The starting design was an antibody Fv with no settled position on its target, a J domain-containing protein from an uncultured Caudovirales phage. All structures and binding changes described here were computed, and none was confirmed by measurement.

Target sequence: MTPHELEDIYRAATALSRDRATDEVLRRMEQAYIEKWKMSHPDRGDDRDDAYRMVRAIGEFRNELTALAAEPTVTAFNRRLKRGP

Starting design: VH: DVQLQESGPSLVKPSQTLSLTCSVTGDSITSKDWSWIRKFPGNRLEYMGYVDADGNTYYNPSLKSRISITRDTSKNQYYLDLNSVTTEDTATYYCANEIGEYWGQGTLVTVSA VL: DIVLTQSPATLSVTPGNSVSLSCRASQSISSLFHWYQQKSHESPRLLIKFISNLESGIPSRFSGSGSGTDFTLSINSVETEDFGMYFCQQESYIPYTFGGGTKLEIK

The predicted pose of the binder on its target:
């Protein structure tokens, strides 16, 4: 991947992490699966486990997006370390 | 009515493998995700890992080289193996379903020469 | 690793009074945050899942709130059966971690 392609990806990740529509979609999906978990019965635990996994996956998506948006800062910090004192 | 019960040795020597069994009744082991959690002296809890309904595993990275979680669906049991134990592995070990609804009673394992 | 710092370490309360228990994360975490109760000689018991959702069978005097780094468990009108240890847990980042606990005891 070229440096230009990486910069485009970082800009897109930053834009998505700040986008109100994306956040609202993720929030709605998360709440729907939490509600499915609340309405499930322990003796039919299949739905509870699947709902829980979906909430976790949504959280992981948010975490990965944040990490991708932060990569330029981490790269700049690492270059400073290599330059030494 | 789902019930979990830990079993295994209460005393293990350093450098040996700690092996525990969780027996599950009231549900099929393939219907849920199953965890091991331990509580150290001083009330510190540590999440060790889980095995999911499909048999895939997650392990705490601090334990990844030493831990194995397996299951036997014909016995409706899942297992913890922790290799190369030290006195720092002395704890009460709990089995639980991953979402935290059901817990075993816990078993104290002491690692001592 | 995400450090969850619970405060106070011990909280003395007269039954009937209300209390709040604090859990602070070392960095911002998602809705994958839960509360457990553990009484003497018992296993942990799930109280609240996903910050604020009461588990079935948990009395409505318990409530959870918070976001980001700051989370609170509230107990309105503490009853004698509520004394024991309370732990917070996060599952937003690997490894999953627990707080150090708050002991709720009778004043």
């Amino acid at each position: 991947m070229t440096p230009h392609e990486l910069e485009d990806i970082y800009r897109a990740a930053t834009a998505l992490s700040r986008d109100r529509a994306t956040d609202e979609v993720l929030r709605r999906m998360e709440q729907a699966y939490i509600e499915k978990w609340k309405m499930s019965h322990p003796d039919r635990g299949d739905d509870r486990d699947d709902a829980y996994r979906m909430v976790r996956a949504i959280g992981e998506f948010r975490n990965e997006l944040t990490a991708l948006a932060a990569e330029p800062t981490v790269t700049a910090f690492n270059r400073r370390l290599k330059r030494g004192p | 009515d789902v019930q979990l019960q830990e079993s295994g040795p209460s005393l293990v020597k350093p450098s040996q493998t700690l092996s525990l069994t969780c027996s599950v009744t009231g549900d099929s082991i393939t219907s849920k995700d199953w965890s091991w959690i331990r509580k150290f002296p001083g009330n510190r809890l540590e999440y060790m890992g889980y095995v999911d309904a499909d048999g895939n595993t997650y392990y705490n990275p601090s334990l990844k080289s030493r831990i194995s979680i397996t299951r036997d669906t014909s016995k409706n049991q899942y297992y913890l193996d922790l290799n190369s134990v030290t006195t720092e592995d002395t704890a009460t070990y709990y089995c639980a379903n991953e979402i935290g609804e059901y817990w075993g009673q816990g078993t104290l394992v002491t690692v001592s020469a | 690793d995400i450090v969850l710092t619970q405060s106070p370490a011990t909280l003395s309360v007269t039954p009937g009074n209300s209390v709040s228990l604090s859990c602070r994360a070392s960095q911002s975490i998602s809705s994958l945050f839960h509360w457990y109760q553990q009484k003497s000689h018992e296993s942990p018991r799930l109280l609240i899942k996903f910050i604020s959702n009461l588990e079935s069978g948990i009395p409505s005097r318990f409530s959870g709130s918070g976001s980001g780094t700051d989370f609170t468990l509230s107990i309105n009108s503490v009853e004698t059966e509520d004394f024991g240890m309370y732990f917070c847990q996060q599952e937003s980042y690997i490894p999953y971690t627990f707080g150090g606990g708050t002991k709720l005891e009778i004043k």

Numbering runs sequentially along each chain, and heavy-chain and light-chain residues always belong to the binder. Each trial was compared with the parent sequence, the best design up to that point.

## Trial 1: Heavy-chain 32

Heavy-chain K32D was computed to weaken binding. It reversed a charge in CDR-H1, but neither version could be placed reliably on the target, so no contact explained the loss. Lysine stayed.

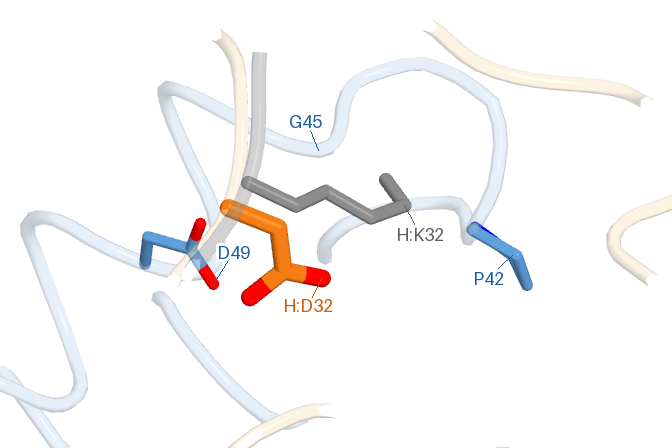
Heavy-chain K32D, with the old side chain gray, the new one orange, and target Pro42, Gly45 and Asp49 blue. Each close-up shows one of several predicted models, with close polar atoms joined by dashes; the text counts only contacts that most of the models share.

## Trial 2: Proline, tryptophan and arginine

The model suggested that heavy-chain A53P and E98W with light-chain L32R left affinity lower than before. These put a rigid residue in CDR-H2, a bulky aromatic in CDR-H3 and a positive charge in CDR-L1. The pose remained too uncertain to reveal a cause, and the set was dropped.

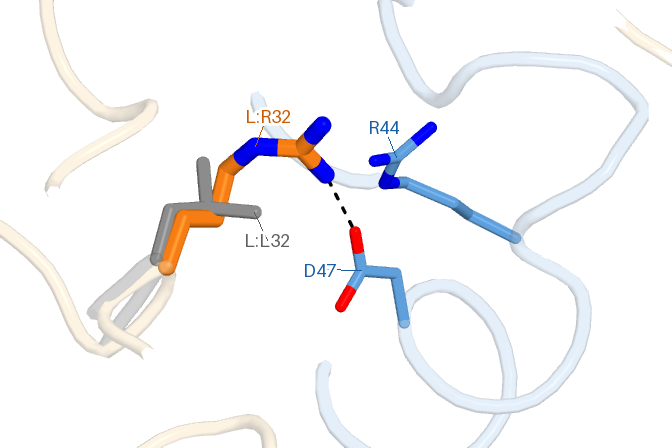
Light-chain L32R with target Arg44 and Asp47, the old binder superimposed on the new pose.

## Trial 3: Aromatic residues

Against the parent sequence, heavy-chain I99Y and Y102V with light-chain F50V were predicted to make a poorer binder. They moved an aromatic ring within CDR-H3 and removed another from CDR-L2. There was still no dependable interface to interpret, and none was kept.

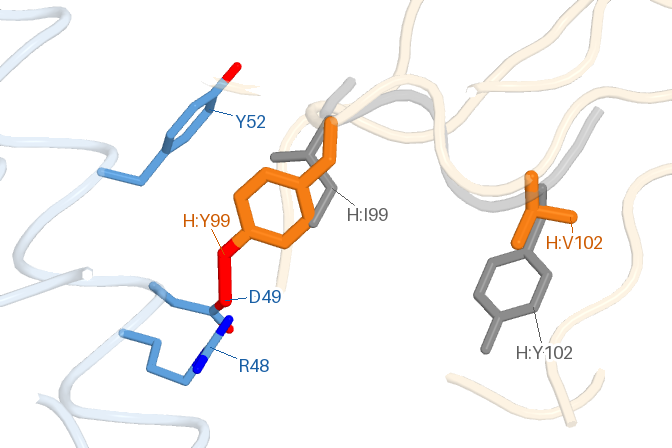
Heavy-chain I99Y and Y102V with target Arg48, Asp49 and Tyr52, the old binder superimposed on the new pose.

## Trial 4: Across the light-chain loops

Next came heavy-chain Y102L with light-chain L32R, F50Y and E91D, which hurt predicted binding. Altering CDR-H3 and every light-chain CDR left the placement unresolved and the loss unexplained. The parent sequence stood.

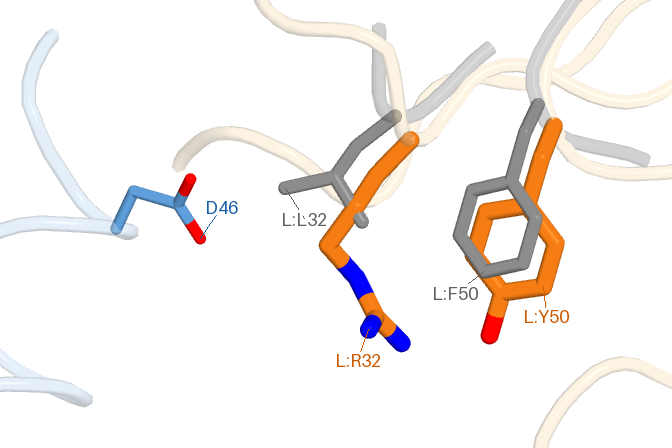
Light-chain F50Y and L32R with target Asp46, the old binder superimposed on the new pose.

## Trial 5: Net charge

Per the model, heavy-chain A53G and E98R with light-chain E91I and Y93R probably lowered affinity. CDR-H2 gained a glycine, while CDR-H3 and CDR-L3 became more positive. No trustworthy pose emerged to explain the result, and the changes were discarded.

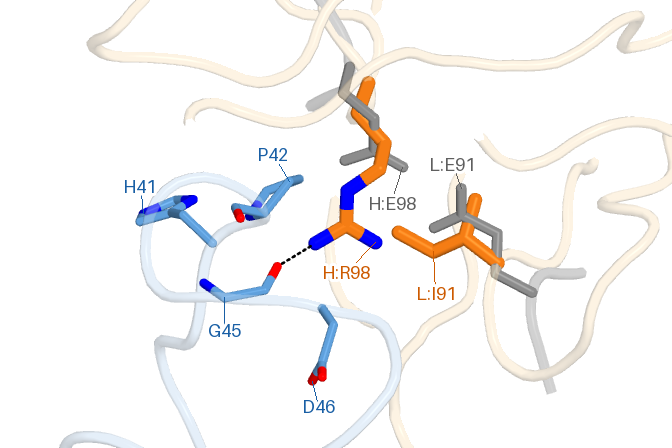
Heavy-chain E98R and light-chain E91I with target His41, Pro42, Gly45 and Asp46, the old binder superimposed on the new pose.

## Trial 6: Heavy-chain 98

For heavy-chain E98M, the computed result was tighter binding. The Fv now took a defined position, with this CDR-H3 methionine lying against target Tyr52 and Arg56.

Methionine is flexible and uncharged, so it can fit along an aromatic ring and the aliphatic stem of an arginine. Glutamate might seem the natural partner for arginine, but burying its carboxylate here probably cost more than any pairing returned. The change entered the parent sequence.

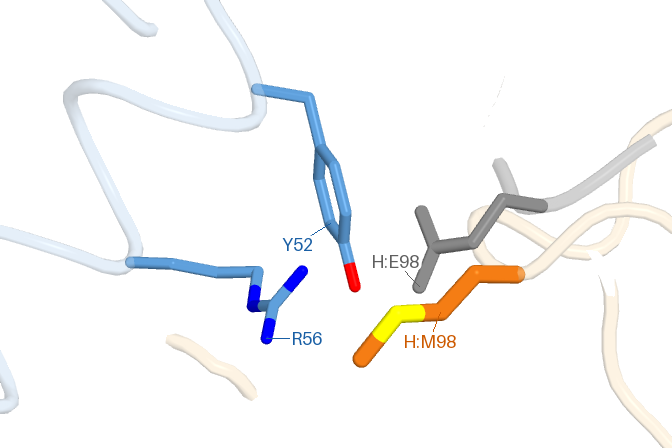
Heavy-chain E98M with target Tyr52 and Arg56.

## Trial 7: Light-chain 32, 49 and 50

Light-chain L32T, K49R and F50L left modelled affinity lower, and the defined pose was lost. In the parent's light chain, Leu32 of CDR-L1 had touched target Val55, framework Lys49 had rested on target Trp37, and Phe50 of CDR-L2 had nestled among target Ile34, Trp37, Tyr52 and Val55. Smaller side chains may have covered this hydrophobic patch poorly, though no change was tested alone. All were rejected.

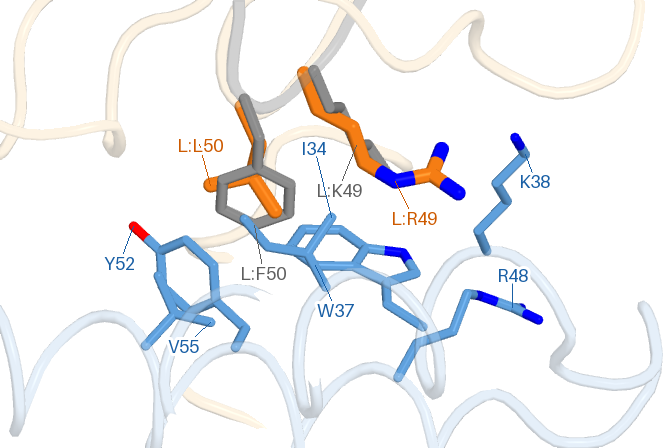
Light-chain F50L and K49R with target Ile34, Trp37, Lys38, Arg48, Tyr52 and Val55.

## Trial 8: Asparagines and an aspartate

Heavy-chain I99N with light-chain E55D and S92N was predicted to make a far better binder than the parent sequence. In CDR-H3, isoleucine had simply leaned on target Asp49 and Tyr52. Asparagine kept the tyrosine contact and added hydrogen bonds to target Trp37 and Asp49.

Light-chain Asp55 in CDR-L2 preserved the salt bridge to target Arg48, and light-chain Asn92 in CDR-L3 preserved a backbone hydrogen bond to target Asn63. The new hydrogen bonds were the visible difference, but a better fit of the shorter acid could also have contributed. All three changes were carried forward.

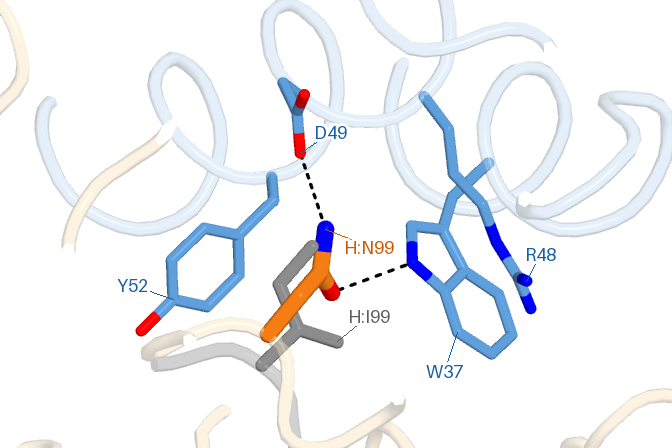
Heavy-chain I99N with target Trp37, Arg48, Asp49 and Tyr52.

## Trial 9: Light-chain 93

Light-chain Y93S left predicted binding about where it was. The CDR-L3 tyrosine had rested against target Asn63, which serine only grazed, and the hydrogen bond to target Glu30 passed from light-chain Ser31 to its neighbour Ser30. The ring apparently contributed little, but with nothing gained, the parent sequence stayed.

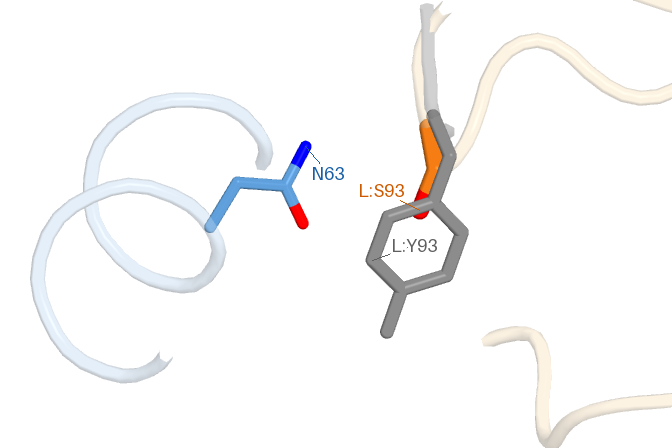
Light-chain Y93S with target Asn63.

## Trial 10: CDR-H3 and CDR-L3

Per the model, heavy-chain N99V with light-chain Y93S, I94P and Y96F boosted affinity. Valine gave up the hydrogen bonds to target Trp37 and Asp49 while staying against target Tyr52, so those bonds seemed dispensable in this setting. In the light chain, Ser93 now hydrogen-bonded to target Asn63, Pro94 just reached that residue, and Phe96 brushed target Arg56 as tyrosine had.

Elsewhere, heavy-chain Tyr50 settled against target Arg56, and heavy-chain Glu101 no longer crowded the like-charged target Asp49. Light-chain Ser30 again took over the bond to target Glu30. The gain may have come from this overall reseating, and all four changes were kept.

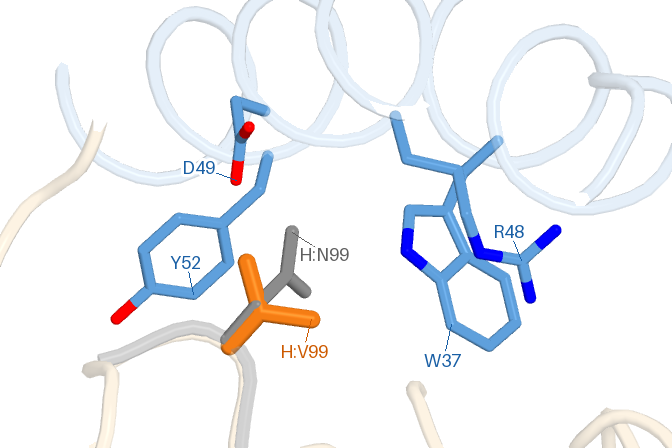
Heavy-chain N99V with target Trp37, Arg48, Asp49 and Tyr52.

## Trial 11: Leucine, serine and two reversions

For this binder, heavy-chain D33L and V99I with light-chain D55E and P94S were predicted to hinder binding severely. Heavy-chain Asp33 in CDR-H1 had formed a salt bridge with target Arg53, which leucine could not replace. The isoleucine still met target Tyr52 and the glutamate still paired with target Arg48, while the serine made no lasting contact.

Despite some new packing elsewhere, heavy-chain Tyr50 and light-chain Glu91 lost theirs, and heavy-chain Glu101 again approached target Asp49. The broken salt bridge was a plausible cause, though not an isolated one. The set was dropped.

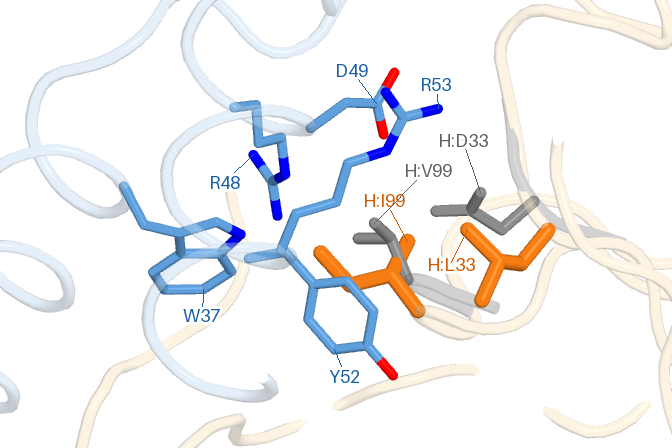
Heavy-chain V99I and D33L with target Trp37, Arg48, Asp49, Tyr52 and Arg53.

## Trial 12: Heavy-chain 50

Heavy-chain Y50R was computed to give much weaker binding. This CDR-H2 tyrosine had both lain against target Arg56 and hydrogen-bonded to it. Arginine replaced those interactions with one positive charge beside another, so lost contact and repulsion probably acted together. Tyrosine was retained.

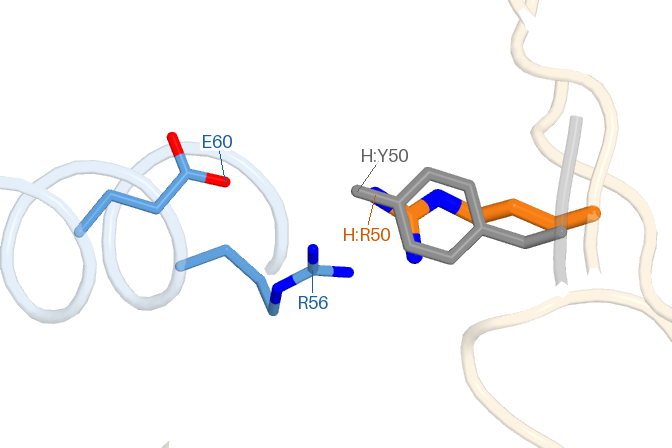
Heavy-chain Y50R with target Arg56 and Glu60.

## Trial 13: Larger side chains

The model suggested that heavy-chain M98R and V99W with light-chain S93N left affinity far lower. Where methionine had fitted against target Tyr52 and Arg56, arginine brought a like charge close to the latter. The CDR-L3 asparagine lost serine's hydrogen bond to target Asn63.

Tryptophan reached further than valine, touching target Trp37, Arg48 and Tyr52 and hydrogen-bonding to target Asp49. However, heavy-chain Ser31 lost its backbone bond to target Arg53, and heavy-chain Tyr50 lost its packing. Repulsion and displacement plausibly outweighed the added contacts, and nothing was kept.

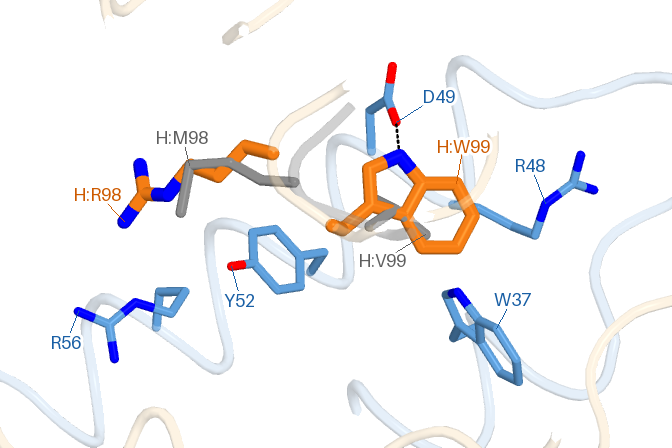
Heavy-chain V99W and M98R with target Trp37, Arg48, Asp49, Tyr52 and Arg56.

## Trial 14: Charges on both chains

Against the parent sequence, heavy-chain D33T and E101G with light-chain K49R and N53D were predicted to make a far poorer binder. The heavy-chain changes removed the CDR-H1 and CDR-H3 acids that had paired with target Arg53 and Arg48, respectively. Light-chain Lys49 had lain along target Trp37 and Tyr52, whereas light-chain Asn53 in CDR-L2 had only skimmed the surface.

Losing the salt bridges was a likely cause, but the variant could not be placed well enough to tell. It was discarded.

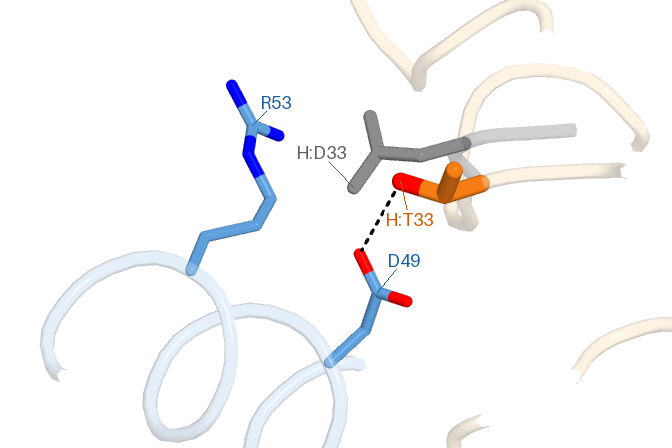
Heavy-chain D33T with target Asp49 and Arg53.

## Trial 15: Around target Arg48

Then came heavy-chain E101D with light-chain K49M, D55K and F96W, which hurt predicted binding badly. The shorter heavy-chain acid still paired with target Arg48, methionine kept lysine's contacts with target Trp37 and Tyr52, and tryptophan met target Arg56 more fully than phenylalanine had.

Light-chain Lys55, however, lost aspartate's salt bridge to target Arg48 and found no stable partner. That made the charge reversal the leading suspect, without clearing the other changes. The parent sequence stood.

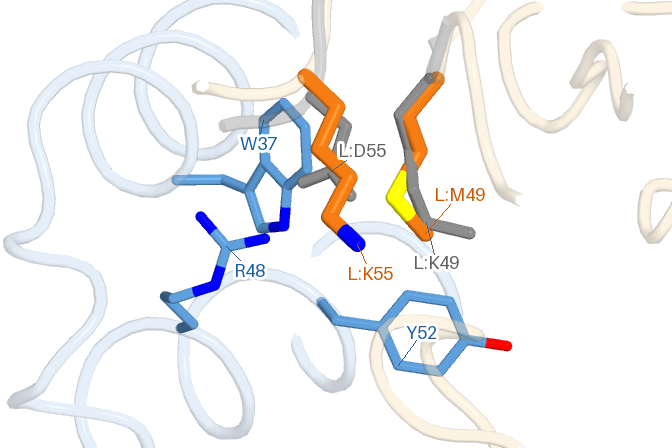
Light-chain K49M and D55K with target Trp37, Arg48 and Tyr52.

## Trial 16: Leucine, arginine and alanine

Per the model, heavy-chain V99L with light-chain F50R and N92A lowered affinity sharply, leaving no reliable pose. Leucine was a modest enlargement beside target Tyr52, and alanine could in principle have kept a backbone bond to target Asn63. Arginine, though, replaced the ring that had covered target Ile34, Trp37, Tyr52 and Val55. A charge was probably ill suited to that hydrophobic patch, although its effect was not isolated. The changes were rejected.

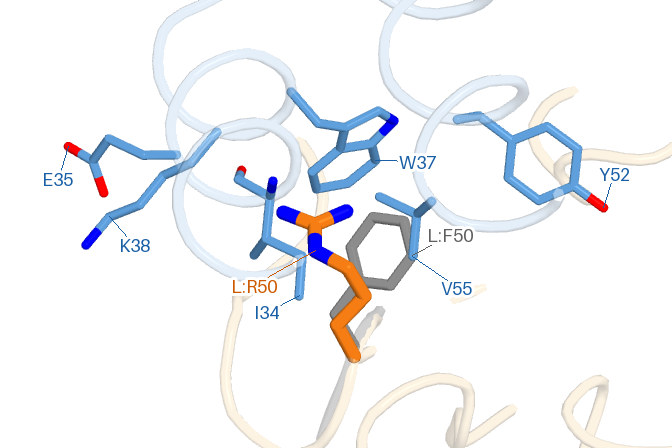
Light-chain F50R with target Ile34, Glu35, Trp37, Lys38, Tyr52 and Val55, the variant superimposed on the earlier design's pose.

## The final design and what the predictions favored

The best design came from trial 10. It carried heavy-chain E98M and I99V and light-chain E55D, S92N, Y93S, I94P and Y96F. It was predicted to bind far better than the start, with a well-defined interface on a mostly helical surface.

Final design: VH: DVQLQESGPSLVKPSQTLSLTCSVTGDSITSKDWSWIRKFPGNRLEYMGYVDADGNTYYNPSLKSRISITRDTSKNQYYLDLNSVTTEDTATYYCANMVGEYWGQGTLVTVSA VL: DIVLTQSPATLSVTPGNSVSLSCRASQSISSLFHWYQQKSHESPRLLIKFISNLDSGIPSRFSGSGSGTDFTLSINSVETEDFGMYFCQQENSPPFTFGGGTKLEIK

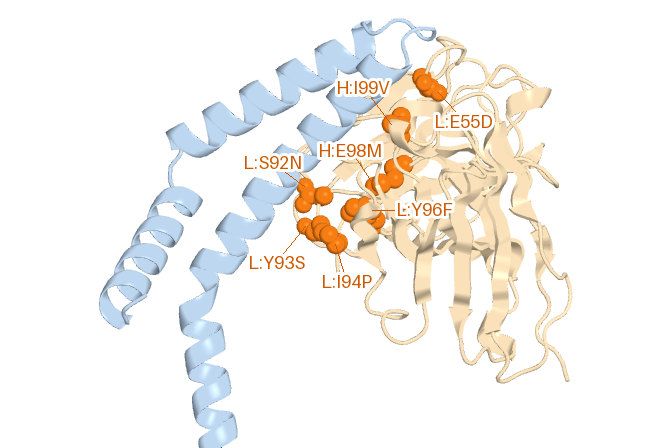
The final complex, with the target pale blue, the binder pale orange and side chains that differ from the start as orange spheres.

The predictions favored nonpolar packing around target Trp37, Tyr52 and Val55, supplied by aromatic light-chain Phe50 together with light-chain Leu32 and Lys49 and heavy-chain Met98 and Val99. Single changes gave the clearest support to a flexible, uncharged methionine at heavy-chain 98 and a tyrosine at heavy-chain 50, both against target Arg56. Compact valine or asparagine at heavy-chain 99 appeared in improved designs, though always alongside other changes.

Around that core, the predictions favored complementary charges: heavy-chain Asp33 for target Arg53, heavy-chain Glu101 and light-chain Asp55 for target Arg48, and heavy-chain Lys32 for target Asp49. Small polar residues completed the edge, with light-chain Ser30 hydrogen-bonding to target Glu30, and light-chain Asn92 and Ser93 to target Asn63.

The predictions argued against placing positive charge beside target Arg56 or Arg48, removing the salt-bridging acids, or exchanging light-chain Phe50 for a smaller or charged residue. Extra contacts from bulky side chains did not rescue designs that had lost these charge matches.